An arginine on a loop, with methionine, leucine and lysine side chains nearby, marked this site on the tRNA-binding domain of methionine–tRNA ligase from Haemophilus ducreyi. The binder was a nanobody, with residues numbered sequentially along each chain. All structures and outcomes below were computed from a model and remain plausible predictions, untested by experiment.

Target sequence: DFAKLDLRVAKVIQCEAVPESNKLLKFQLDLGDHQRQVLSGIKAAYSKPEELNGRFVIMVANLAPRKMKFGLSEGMILSAGTGGADLFLLSGDCGIRPGMQVK

Starting nanobody: EVQLVESGGGVVQPGGSLRLSCAASGFFFFLVDMYWYRQAAGIERELIAYISAEGTTKYVDSVKGRFTISRDNSENTMYLQMNSLRAEDTGLYYCARAEYGAFGFDDDDDDFLHWGQGTLVTVSS

Initially, the binder's CDR1 loop lay against target Leu5, Leu63 and Met76, while its long, acidic CDR3 met target Arg66, Lys23 and Lys69. Each candidate was compared with the parent sequence, meaning the best design up to that point.

Asp111Trp, in CDR3, was predicted to be neutral. The aspartate had formed a salt bridge with target Lys69, whereas the indole rested against Lys69 and Phe70. Added packing may have offset the lost charge pair, and Asp111 was kept.

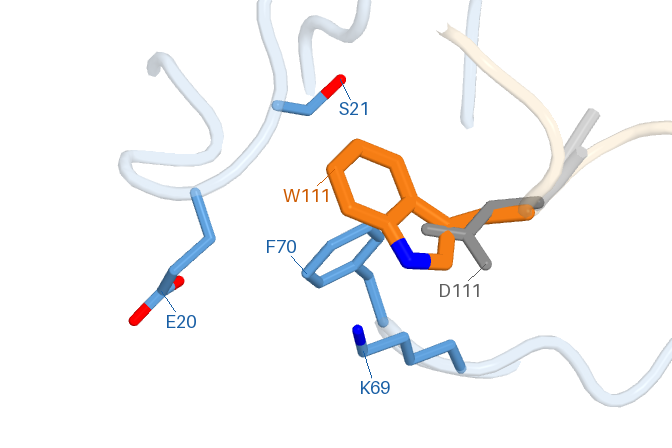
Asp111Trp is shown with the old side chain gray, the new one orange, and target Glu20, Ser21, Lys69 and Phe70 blue. Only one of the repeated predictions is pictured each time, with dashes for its possible hydrogen bonds; the discussion ignores those that don't recur across predictions.

Phe30Tyr/Leu31Trp/Tyr100Phe underperformed in silico. In the parent sequence, both CDR1 residues touched target Leu5, and Tyr100 lay against target Leu63, Arg66 and Met76. The candidate could not be placed reliably, so its contacts offered no explanation.

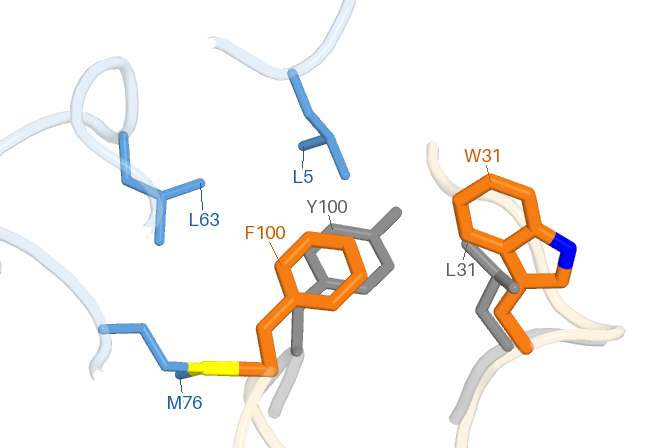
Tyr100Phe and Leu31Trp appear near target Leu5, Leu63 and Met76, with the old binder overlaid on the new pose.

With Phe30Leu/Glu99Tyr/Phe103Gly, predicted affinity rose. Glu99 had paired with target Arg66; the tyrosine instead packed against target Arg66, Met68 and Ser73 and hydrogen-bonded to the backbone of Ala64 and Ser73. A ring tipped with a hydroxyl plausibly suited this mix of long side chains and accessible backbone. Gly103 traded packing against target Leu87 for a backbone hydrogen bond to target Lys23, and Leu30 made no lasting contact. No replacement could take sole credit, and all three were carried forward.

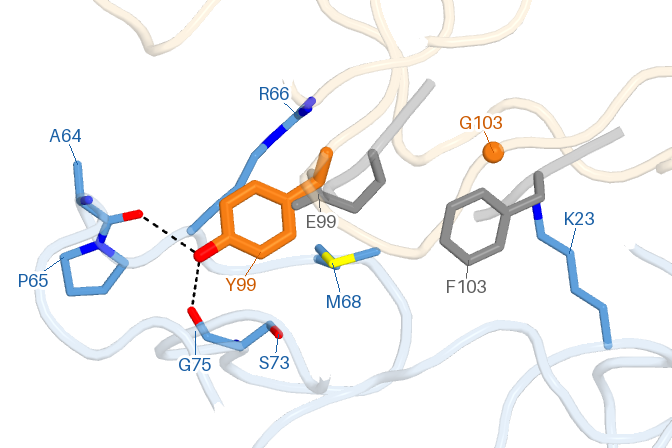
Glu99Tyr and Phe103Gly are drawn with target Lys23, Ala64, Arg66, Met68 and Ser73.

Tyr100Leu/Asp107Gln/Phe112His was predicted to be strongly deleterious. These CDR3 replacements removed the ring against target Leu63 and Met76, the charge paired with Lys23, and the phenyl group against Leu24, Met68 and Phe70. No dependable pose emerged to show which loss mattered.

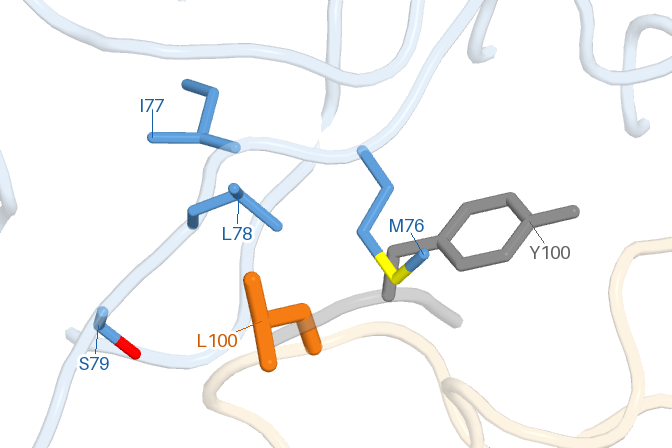
Tyr100Leu appears near target Met76 and Leu78, with the old binder overlaid on the new pose.

Predicted affinity fell sharply with Phe28Trp/Asp107Glu/Phe112Ala. Tryptophan may have been too bulky where Phe28 had met target Leu5 and Leu63, and alanine lacked the reach of Phe112. The binding geometry was too uncertain to check either idea.

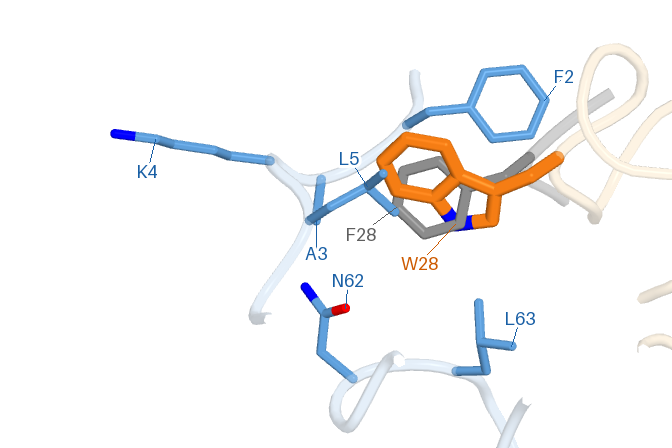
Phe28Trp is shown with target Phe2, Leu5, Asn62 and Leu63.

Phe28Val/Leu31Trp/Phe112Gln greatly underperformed in silico. It shrank one CDR1 side chain facing target Leu5, enlarged the other, and made binder position 112 polar. The hydrophobic fit may have suffered, although the model found no convincing arrangement.

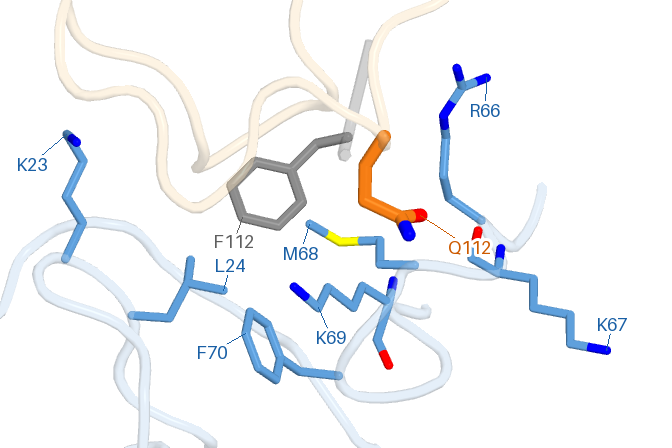
Phe112Gln is drawn with target Lys23, Leu24, Arg66, Met68 and Phe70.

Thr57Ile/Tyr99Glu/Gly104Asp was expected to reduce affinity. Glu99 and Asp104 formed salt bridges with target Arg66 and Lys23, respectively, while CDR2 position 57 stayed out of steady contact. However, the binder shifted, losing the Tyr100 packing and the backbone hydrogen bond between Gly101 and target Gly41. The new charge pairs apparently could not make up for the lost fit.

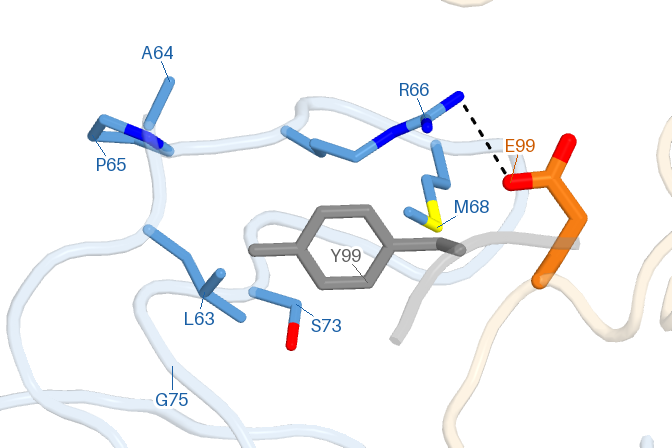
Tyr99Glu is shown with target Ala64, Arg66, Met68 and Ser73.

Predicted affinity also fell with Phe28Thr/Tyr99Glu/Ala102Phe. Thr28 only grazed target Leu5 and Leu63, and Glu99 exchanged the tyrosine's hydrogen bonds for a salt bridge to target Arg66. Phe102 reached target Leu24 and Met68, but the binder moved and Gly101 again lost its backbone partner.

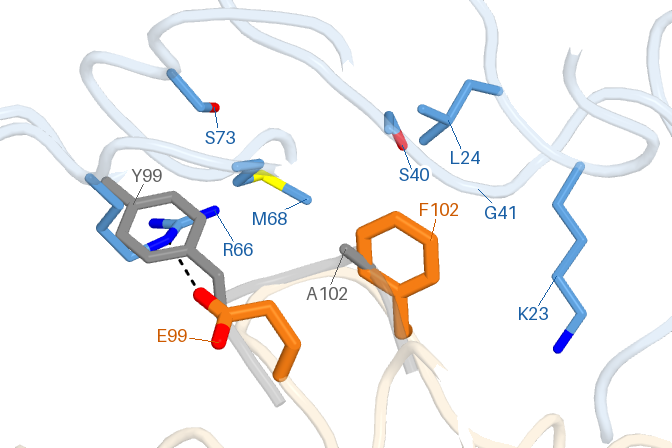
Tyr99Glu and Ala102Phe appear with target Leu24, Gly41, Arg66 and Met68.

The single replacement Phe112Glu outperformed the parent sequence in silico and was adopted. Glutamate kept the backbone hydrogen bond to target Arg66 and the contact with Met68, but gave up packing against target Lys23, Leu24 and Phe70. The contacts alone did not explain the gain. An acid may have suited the positively charged surroundings, although it formed no salt bridge.

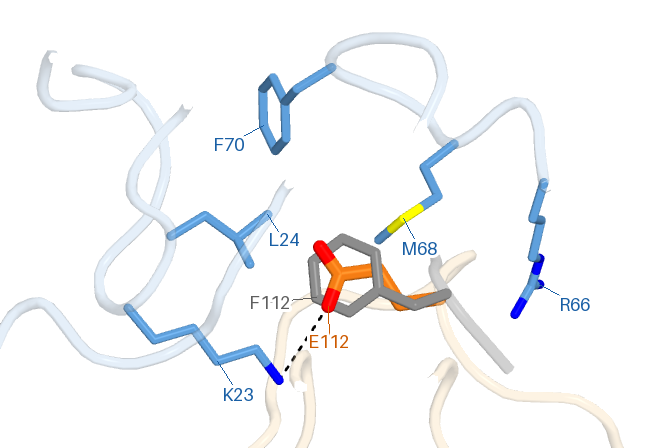
Phe112Glu is drawn with target Lys23, Leu24, Arg66, Met68 and Phe70.

Phe28Val/Leu31Trp/Thr56Leu was expected to reduce affinity severely, and its placement was unreliable. Thr56 in CDR2 had merely brushed target Thr82, so suspicion fell on the CDR1 pair that had covered target Leu5, Leu63 and Met76. Leu31Trp had now appeared in three unfavorable candidates, though never alone.

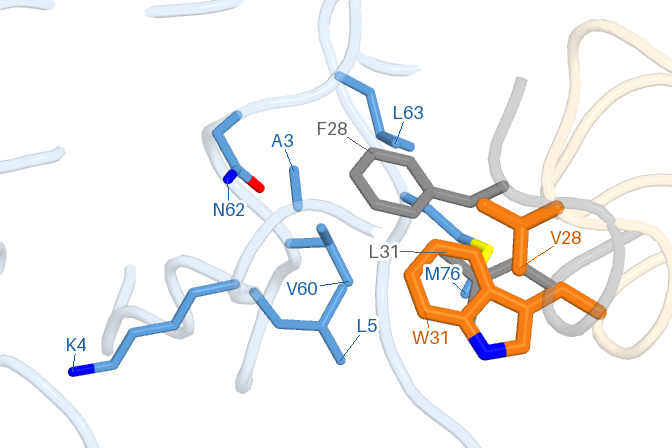
Leu31Trp and Phe28Val are shown with target Leu5, Val60, Leu63 and Met76.

For Phe28Ile/Glu54Gly/Glu112Phe, predicted affinity fell steeply. The candidate reshaped the side chain facing target Leu5 and Leu63, removed a CDR2 acid with no stable contact, and undid the favorable replacement at 112. Without a trustworthy pose, the size of the drop went unexplained.

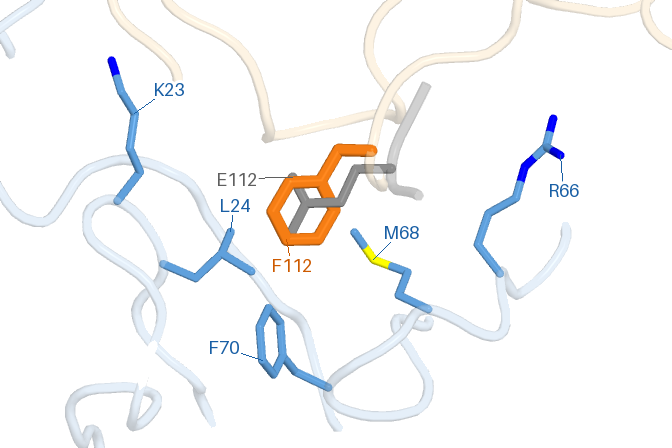
Glu112Phe appears with target Lys23, Leu24, Arg66, Met68 and Phe70.

Glu54Gly/Ala102Phe/Glu112Phe underperformed by a wide margin in silico. Phe102 spread across target Leu24, Leu39, Ser40, Gly41 and Met68, and Phe112 also leaned on that leucine and methionine pair, Leu24 and Met68. Meanwhile, binder Tyr99 lost its hold on target Ser73. Two rings may have crowded one patch, and removing two acids may have weakened attraction to the basic site.

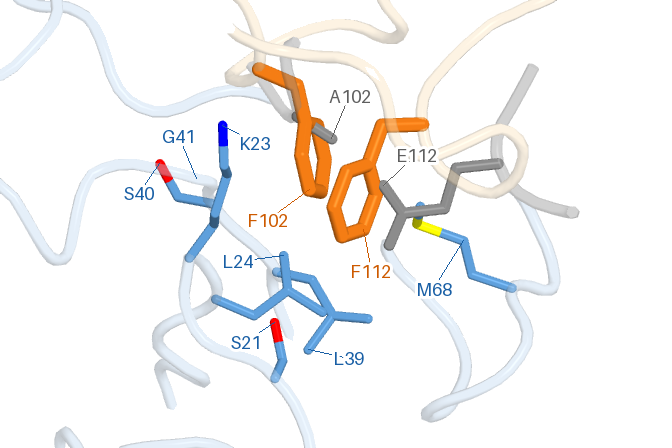
Ala102Phe and Glu112Phe are drawn with target Leu24, Leu39, Gly41 and Met68.

Tyr99Asn was predicted to be deleterious. Asparagine still touched target Arg66 and Met68 and hydrogen-bonded to the arginine, but lost the bonds to the backbone of target Ala64 and Ser73. This candidate isolated the tyrosine's value, which probably lay in combining a broad packing surface with the reach to those backbone groups.

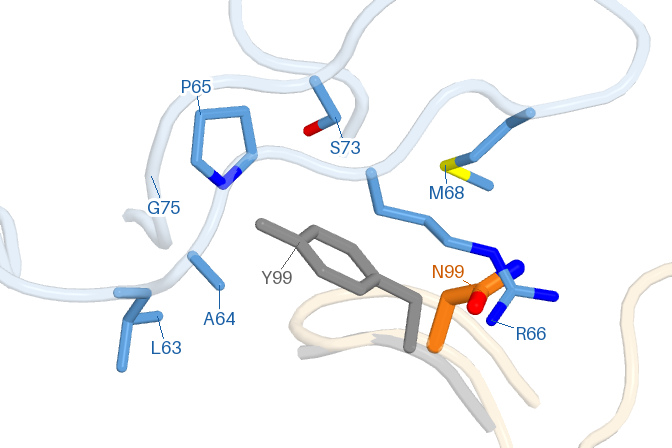
Tyr99Asn is shown with target Ala64, Pro65, Arg66, Met68 and Ser73.

Phe28Thr/Glu54Ser/Glu112Phe brought a large fall in predicted affinity. A small polar residue replaced the ring against target Leu5 and Leu63, and the same two acids were removed again. The model did not settle on a pose, leaving these effects unresolved.

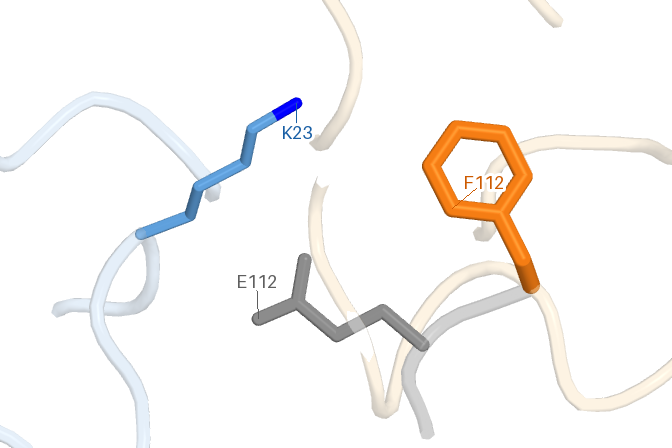
Glu112Phe appears near target Lys23, with the old binder overlaid on the new pose.

On its own, Ala102Phe underperformed in silico. The alanine's backbone had hydrogen-bonded to target Lys23, whereas phenylalanine lay against target Leu24 and Met68. The binder shifted, and Tyr99 parted from target Pro65 and Ser73, suggesting that the ring fitted only at a neighbor's expense.

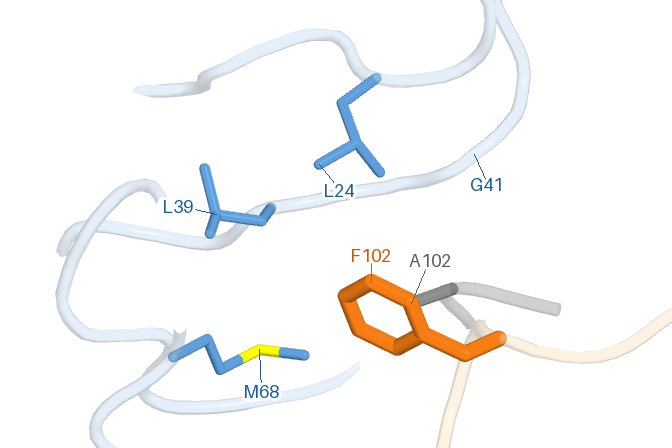
Ala102Phe is drawn with target Leu24, Leu39, Gly41 and Met68.

Phe28Ile/Ala102Ile/Asp107Lys was expected to enhance affinity and became the parent sequence. Ile28 preserved the contacts with target Leu5 and Leu63. Ile102 nestled against target Leu24, Leu39 and Met68 while Tyr99 kept its hydrogen bonds, so a branched aliphatic group may have fitted better than a ring. Lys107 gave up the salt bridge to target Lys23, but Gly103 gained a backbone hydrogen bond to that lysine, and Asp110 bonded to target Ser21. The gain belonged to the three replacements together.

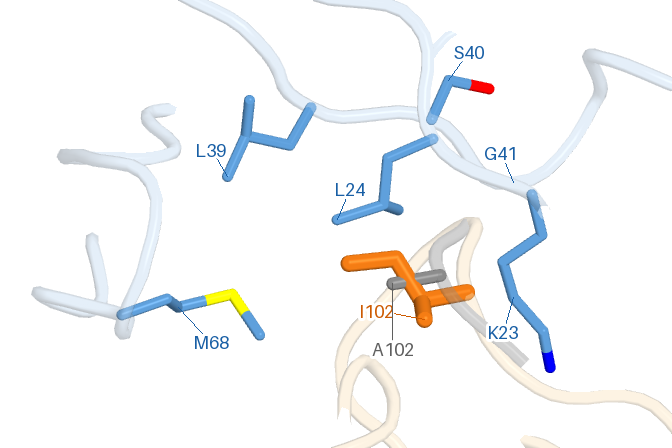
Ala102Ile is shown with target Lys23, Leu24, Leu39 and Met68.

Gly101Asn/Ile102Met/Leu113Glu was predicted to be highly deleterious. Gly101 had bonded backbone to backbone with target Gly41, a close approach that a side chain could obstruct. Methionine altered the shape offered to target Leu24, Leu39 and Met68, while Leu113 had scarcely reached target Arg66. With no credible pose, the cause remained open.

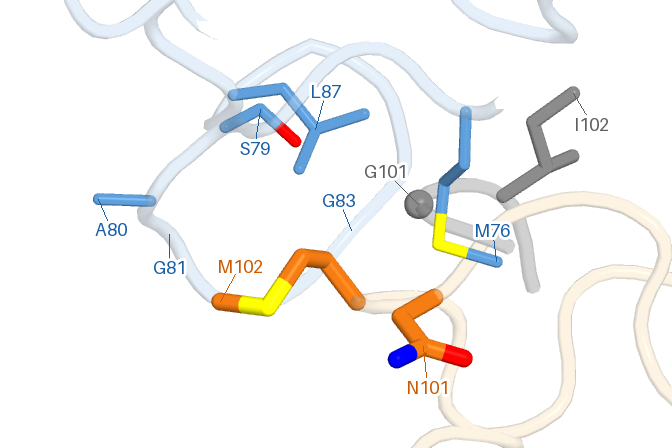
Ile102Met and Gly101Asn appear near target Met76, Ser79 and Leu87, with the old binder overlaid on the new pose.

With Leu30Phe/Ala98Gly/Glu112Phe, predicted affinity fell. Phe112 retained the backbone bond to target Arg66 but lost the glutamate's packing against target Met68 and Lys69 and its hydrogen bond to the Lys69 backbone. Phe30 picked up target Phe2, while Ile28 left target Leu5. Position 98 made no steady contact in either form, though glycine may have loosened CDR3.

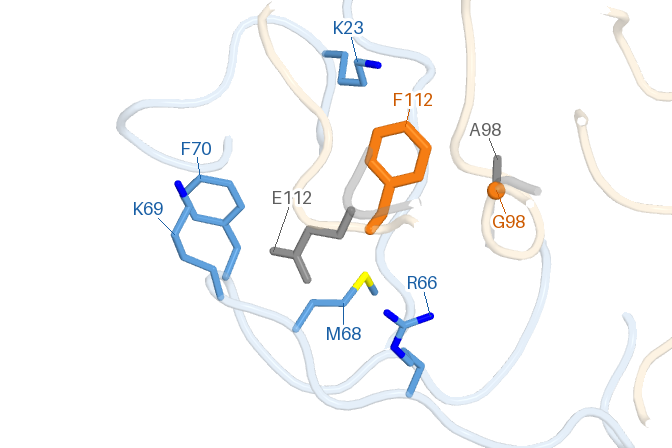
Glu112Phe and Ala98Gly are drawn with target Arg66, Met68, Lys69 and Phe70.

The best design overall carried Phe28Ile/Phe30Leu/Glu99Tyr/Ala102Ile/Phe103Gly/Asp107Lys/Phe112Glu. It far outperformed the starting nanobody in silico, and its interface was modelled with moderate confidence.

Final sequence: EVQLVESGGGVVQPGGSLRLSCAASGFIFLLVDMYWYRQAAGIERELIAYISAEGTTKYVDSVKGRFTISRDNSENTMYLQMNSLRAEDTGLYYCARAYYGIGGFDKDDDDELHWGQGTLVTVSS

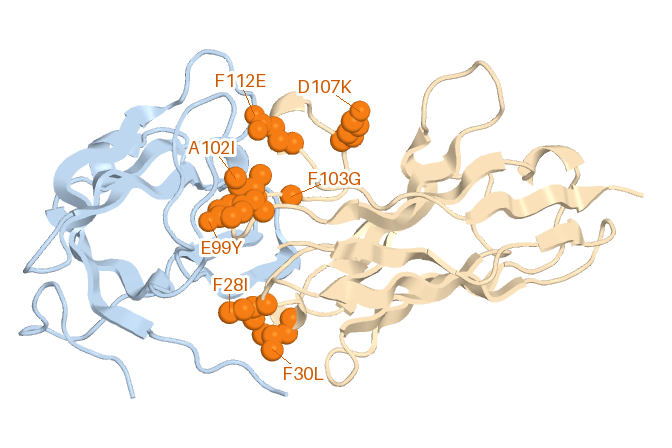
The whole final complex shows the target in pale blue, the binder in pale orange, and side chains that differ from the start as orange spheres.

Against this target, the predictions favored an interface built mainly on CDR3. Tyrosine at binder position 99 had direct support, lying against target Arg66 and Met68 while bonding to nearby backbone. Beside it, the preferred design had Tyr100 against target Leu63 and Met76, Gly101 paired with target Gly41, and a medium-sized aliphatic residue, Ile102, against target Leu24, Leu39 and Met68. Glutamate was favored over phenylalanine at 112, and binder Asp110 and Asp111 engaged target Ser21 and Lys23, respectively. In CDR1, hydrophobic Ile28 and Leu31 covered target Leu5 and Leu63.

The predictions argued against phenylalanine at 102 and against shorter polar residues at 99, even one offering a salt bridge. Tryptophan at 28 or 31, valine or threonine at 28, and loss of Glu54, Tyr100 or Gly101 were also disfavored, though seen only alongside other replacements. In general, added contacts were not expected to help when they displaced the hydrogen bonds joining CDR3 to the target's backbone.